# Side-chain requirements of a minibinder against a DUF1828 protein

The target is a DUF1828 domain-containing protein from Xanthomonadaceae, possibly a single domain of it: MNHDSLAHAICGHYTAISAVSGYIESPLAFPLDGTLIGAYVLESGPGRFVVTDDGDVAFHVAAAGADITAARMKAYRSIAEEHGLSLNEDGVISVTCDDGELTGVLSQYLQAVSAIAAKGLKHRPRDEERFARIVGAALAKRYGDRLLKRAEVTGLSGHQIRFPYALDIGRERRAYVQPIAADSGVIQWKAVYEAGGKFKDLRAARQDAPVIAVLEASRDADRASGFFADTASVLIYQGGAINLDFAIAA

The starting design is a 91-residue helical minibinder: MEIIKKKLERVKSIFESFYDFYLSGSDDEELLDLAEAIFDFAEEVIESDEEEVERLYERHRKAKKAARKFIFAVFNGDKSKIDKVYELLEE

Modelled complex:
């Protein structure tokens, strides 16, 4: 093992913005999006510094799927204040300090930002709502106007079966899409069984519309995929772009 | 500067996802127009051939602030703050 390479892996990286300001990237990353946590450091006078996120943390919390309401902002402000920082109404974390305080302030800043990011994970919508929103956004990006929300189709007993999404596949046909979330790395098996019931009801009504289960990647997604083997097309969703063409072709 | 543009590209990507999730299918023309203006401004900054890092960063900060205020207004159901977002983009 190269000890010098190990030491450099945990060092911050500095980029100058002006004669009196710069951005320092830490080795710590935001959860889920993998972006490195950093701080803007501005010299406001001789031996006087401002350390700030310039409002970046709010975007990373939103990227994790948190709805940033006023009540949740209050919780984030509490965390910042516990570390000697402020979080203003514009969502900007900052503190002013002296030269001798700068190292300690940067340490407290990184701890506060990490804690706020972790709190944002706990503020995420219920897993099923969160994942359905992620899938819907990906579908909208790829399929545009062909995406239908809150689709209904008549089941065996004449009642309406609801799917969060459907795709217009031409000739007045639709493919129905059921996102199925994971909770703490494990697929939500209640949602798997509910989806199975909906697919079975649709088949009993002699609907031959394609049905697609979109499973969130998880430790047991492969087993859940096997549950649907003969009843639905399955995509295990890893993030990023979504492609359901394999299920809706012809 | 590379990092300033890269960070704004990230903000733009997050804002695009927010738009797709929260505003897709909305009939509120004022919100849709403003969201497009924010996206276009961020894109203009990213595509700019500005050579001075400090001036690029000033525009980067403006774009981030507009996007952040817009997101907060939508999350809190408080559209009264939308005019402040337009003012940021016009400067």

Binder helices 1 and 3 meet the target around its helical residue F59. To one side lie target strands bearing I17, Y23 and Y40, and the acidic pair D54 and D56. Another stretch of the site runs from target D67 to M73. Nothing here was measured experimentally; all structures and binding effects are computed predictions.

Each mutant is made from and compared with the template, the best design so far. Residues belong to the binder unless identified as the target's.

## Helix 3 and the centre of the site

The first mutant combines V11T and N76G. V11, in helix 1, rests against target F59, while N76, in helix 3, touches target T69 and hydrogen-bonds to the backbone of target A70. Predicted affinity falls. T11 still reaches target F59, but G76 has no stable partner. Either the missing hydrogen bond or a hydroxyl beside the aromatic ring could be responsible.

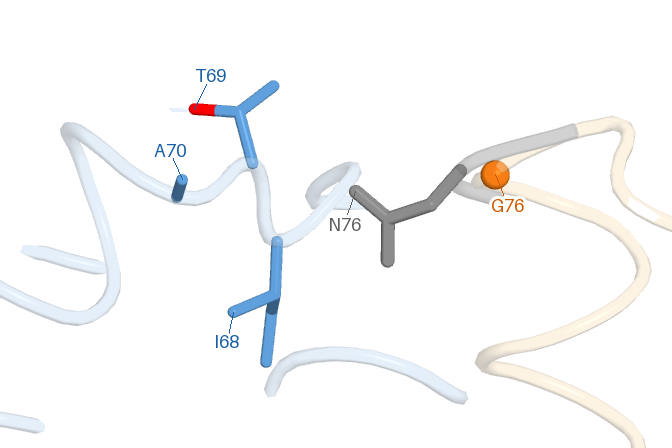
N76G is shown with the old side chain in gray, the new residue in orange, and target I68, T69 and A70 in blue. Only one of the repeated predictions is pictured each time, with dashes for its possible hydrogen bonds; only those that persist from model to model count as bonds in the text.

F75Q replaces a helix 3 ring lying against target D67 and I68. The mutant scores level with the template and is not retained. Glutamine keeps the contact with target D67 and hydrogen-bonds to the backbone of target I68, perhaps offsetting some lost packing by F72.

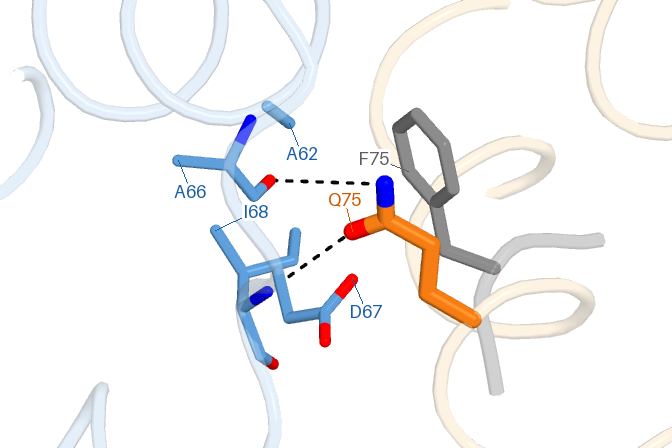
F75Q is shown beside target A62, A66, D67 and I68.

K64N alters a helix 3 lysine that forms salt bridges with target D54 and D56, hydrogen-bonds to target Y40 and touches target F59. Predicted affinity falls sharply. Only the last contact survives, probably because asparagine is too short to span these partners and has no charge to complement the acids.

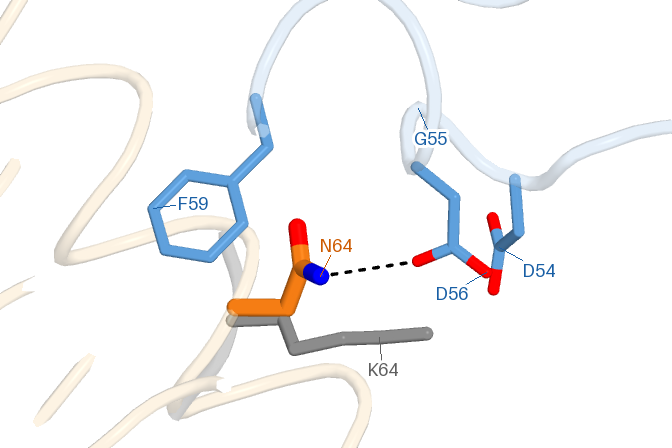
K64N is shown with target D54, G55, D56 and F59.

## The aromatic flank and the surface of helix 1

F21Q and Y22R change neighbours in helix 1, where F21 grazes target I134 and Y22 hydrogen-bonds to target D67. The pair scores far below the template. Q21 touches target R130, and R22 pairs with target D67 but also approaches target R133. Repulsion between the arginines may contribute, although neither mutation is tested alone.

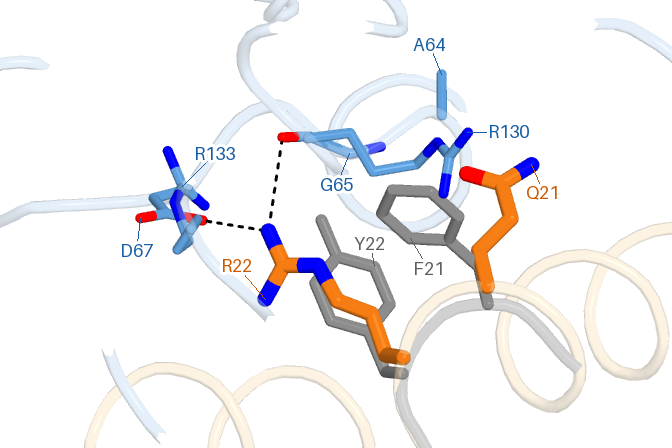
Y22R and F21Q are shown near target D67, R130 and R133.

Next, F21E accompanies N76G, replacing the ring near target I134 and the asparagine that engages target T69 and A70. The calculation disfavors the combination. The binder shifts, neither new residue holds a contact, and K7 loses its salt bridge to target D56. This mutant alone cannot apportion the loss.

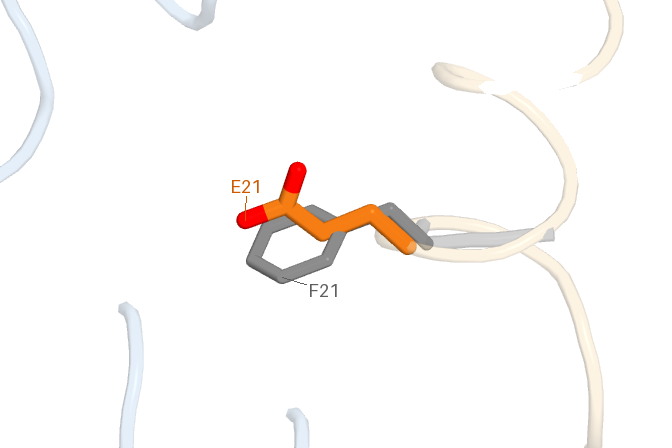
F21E is shown with no target residue near enough to draw.

E16R reverses the charge of a helix 1 residue with no persistent target contact. Predicted affinity is much lower. R16 finds no partner either, but the binder moves, and Y22 and Y57 lose their hydrogen bonds to the target. Local contacts do not explain the effect.

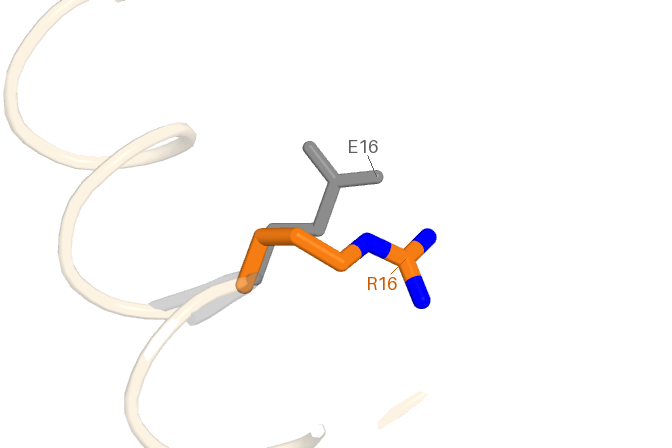
E16R is shown with no target residue in drawing range.

F21Y and F72Y each add a hydroxyl. F21 is marginal to the interface, whereas F72, in helix 3, sits among target A58, I68, M73 and G91. This mutant scores below the template. In a shifted pose, Y21 hydrogen-bonds to target E194, but Y72 retains only target I68. The largely nonpolar pocket may accommodate a hydroxyl poorly, though the two effects are not separated.

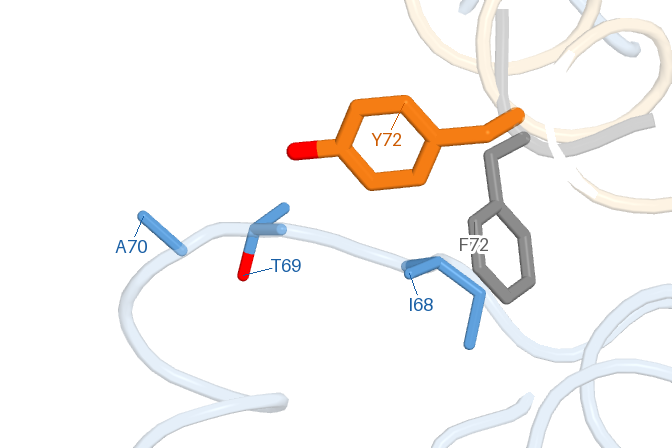
F72Y is shown beside target I68, T69 and A70.

F75I substitutes a branched aliphatic side chain for the ring against target D67 and I68. Predicted affinity is lower. I75 touches target A62 instead, and the binder repositions at the expense of contacts made by K7 and R10. Since glutamine is tolerated here, reach seems to matter more than hydrophobicity.

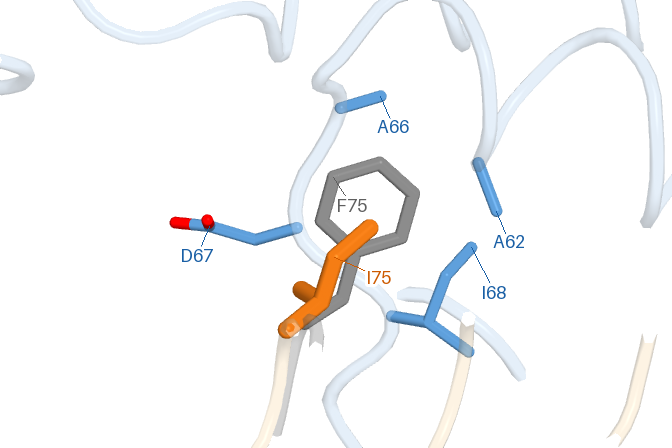
F75I is shown with target A62, A66, D67 and I68.

F21E is now made alone, replacing the ring that brushes target I134. Predicted affinity rises, and this mutant becomes the template. E21 forms a salt bridge with target R133, plausibly a better use of the position than a glancing hydrophobic contact. The earlier double mutant differs only by N76G, which implicates the glycine in that loss.

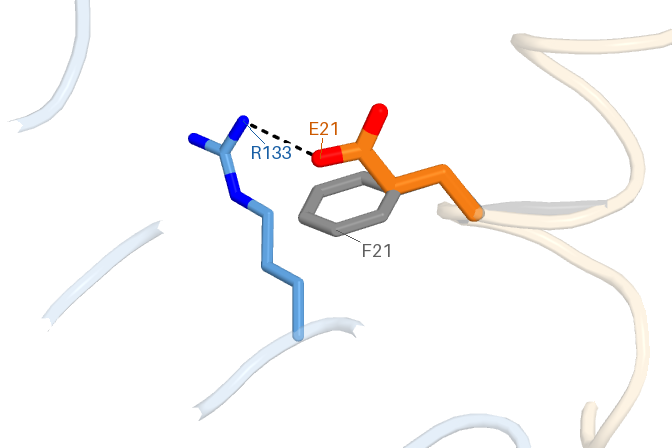
F21E is shown next to target R133.

## The strand face, the core and the periphery

K7L and E54D are introduced together. K7, in helix 1, lies against target Y23 and Y40, hydrogen-bonding to the former, and pairs with target D56. E54, in helix 3, touches target S18 and shares a backbone hydrogen bond with target I17. The calculation favors this mutant, and both mutations join F21E in the template. L7 keeps both tyrosine contacts, while the new aspartate only skims target S18. As the binder resettles, R10 exchanges target D33 for target E25, and I3 reaches target I17. Leucine may suit the aromatic surface, but the credit cannot be divided.

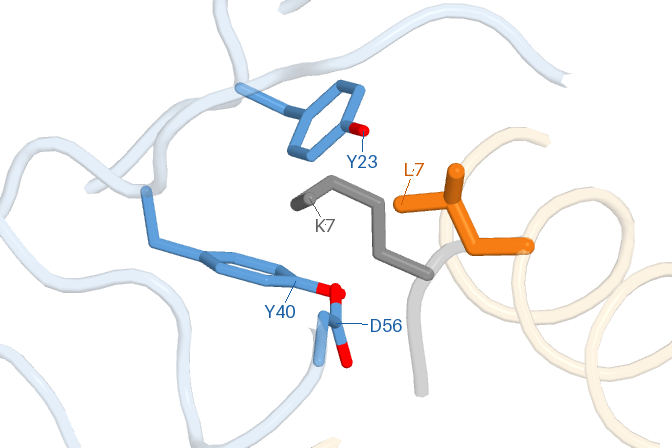
K7L is shown with target Y23, Y40 and D56.

F15S removes a helix 1 ring that rests on target F59 in the current template. A large fall in predicted affinity follows. Serine scarcely reaches that residue, and F72 and F75 each lose a contact, suggesting that F15 also supports the packing of helix 3.

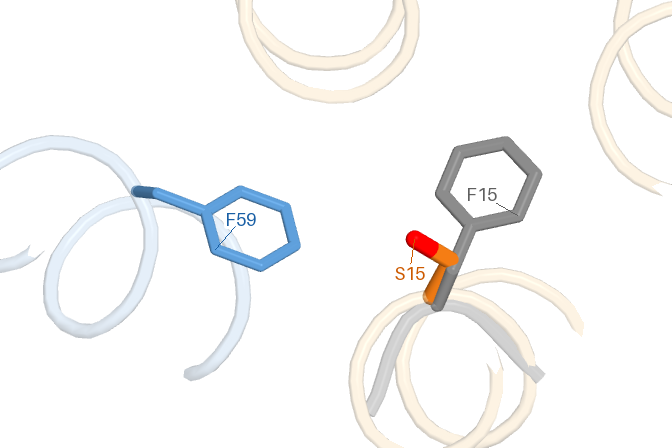
F15S is shown beside target F59.

S24Q lengthens a helix 1 side chain that lightly touches target K200. Predicted affinity is essentially unchanged, and the template stands. Q24 makes no lasting contact, consistent with a position that contributes little.

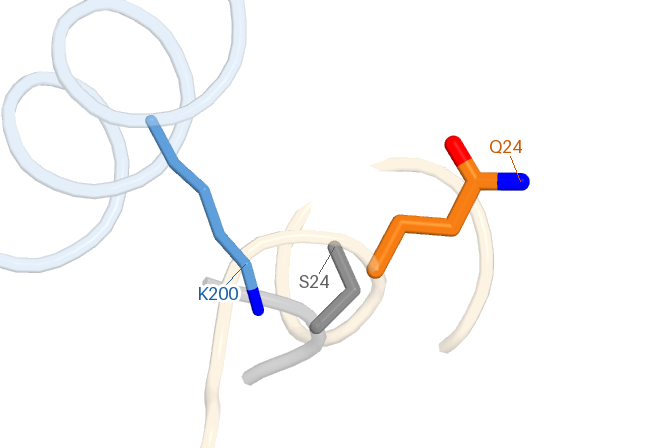
S24Q is shown near target K200.

V53P and K64N both alter helix 3, where V53 lies against target I17 and K64 engages target Y40, D54 and D56. The mutant scores below the template. The pose changes, P53 hardly meets target I17, and N64 makes just a hydrogen bond to target D56. The missing salt bridges probably matter, as with K64N alone, and proline may also disturb the helix.

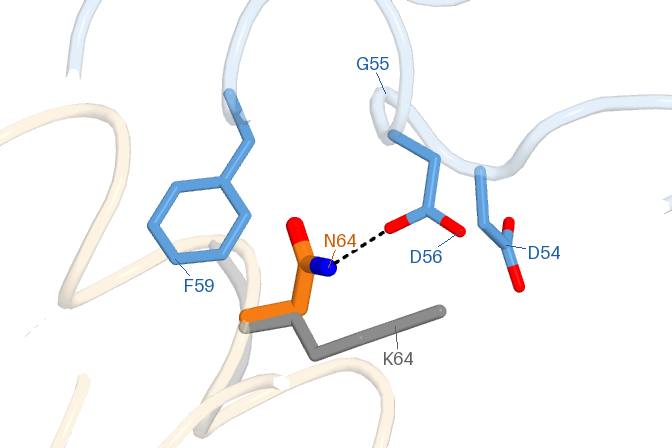
K64N is shown among target D54, G55, D56 and F59.

Y57L replaces a helix 3 tyrosine in contact with target I17 and Y40. The calculation has no clear preference, so tyrosine stays. Leucine only grazes target I17 and S21, but the shifted binder gains a salt bridge from R61 to target D54, which may compensate.

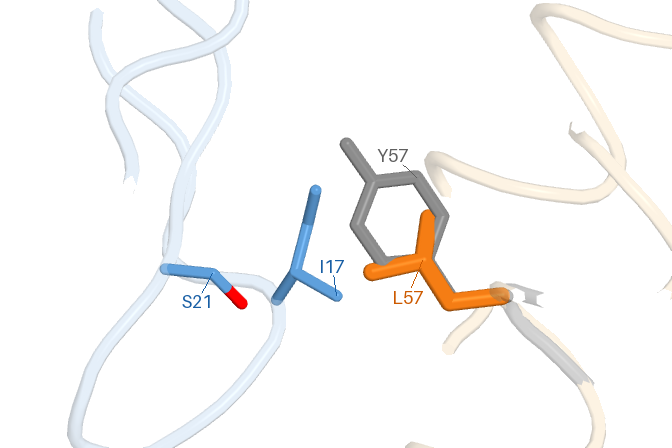
Y57L is shown with target I17 and S21.

F15Y adds a hydroxyl to the helix 1 ring that meets target F59. It is strongly disfavored by the calculation. The binder moves, Y15 makes little contact with target F59, and F72 and F75 lose the same contacts as with serine. The position appears to need both the size and the nonpolar character of phenylalanine.

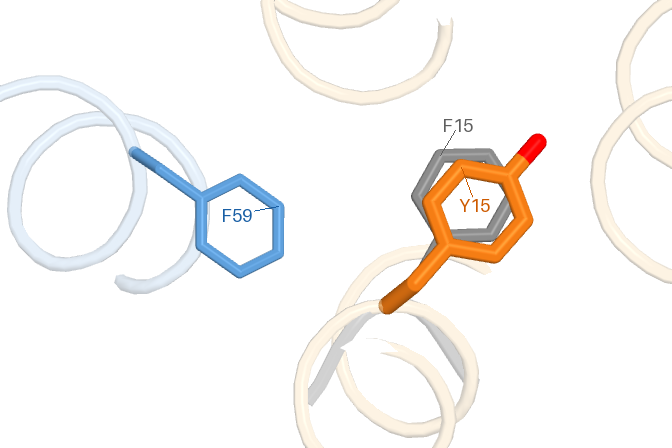
F15Y is shown next to target F59.

E43Q neutralizes a helix 2 residue with no regular partner on the target. Predicted affinity holds steady, and the mutation is not kept. Q43 likewise stays out of the interface, which probably explains the indifference.

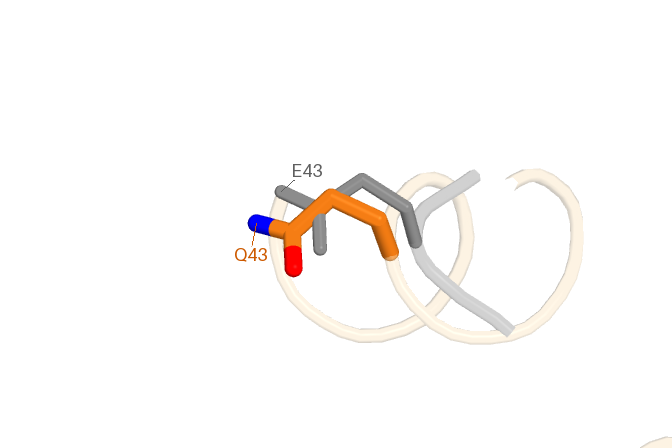
E43Q is shown without target residues, none being close enough to draw.

## The interface as a whole

The best design carries K7L, F21E and E54D, and its predicted affinity is higher than that of the starting design: MEIIKKLLERVKSIFESFYDEYLSGSDDEELLDLAEAIFDFAEEVIESDEEEVDRLYERHRKAKKAARKFIFAVFNGDKSKIDKVYELLEE

Its interface is modelled with confidence and includes contacts from Y22, L23 and V74 to target Y193. The salt bridge between E21 and target R133 is not among the final contacts, so it may depend on the pose.

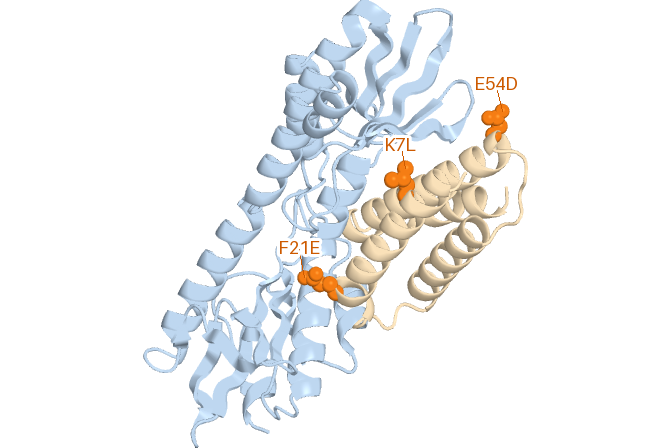
The final complex is shown with the target in pale blue, the binder in pale orange, and side chains that differ from the start as orange spheres.

The predictions favor a nonpolar cluster around target F59, supplied by V11, I14, F15, A67 and I71, together with a long cationic side chain at position 64 for target D54 and D56. Single mutations give the strongest support to phenylalanine at 15 and lysine at 64. Paired mutations suggest, less firmly, leucine at 7 against the target's tyrosines, with aspartate at 54, and phenylalanine at 72. Glutamate is favored at 21, position 75 accepts phenylalanine or glutamine, and positions 24, 43 and 57 tolerate the substitutions tried.

The calculations disfavor serine or tyrosine at 15, asparagine at 64, isoleucine at 75, glycine at 76 and possibly arginine at 22. They also strongly disfavor arginine at 16, so a residue without target contacts is not necessarily free to change.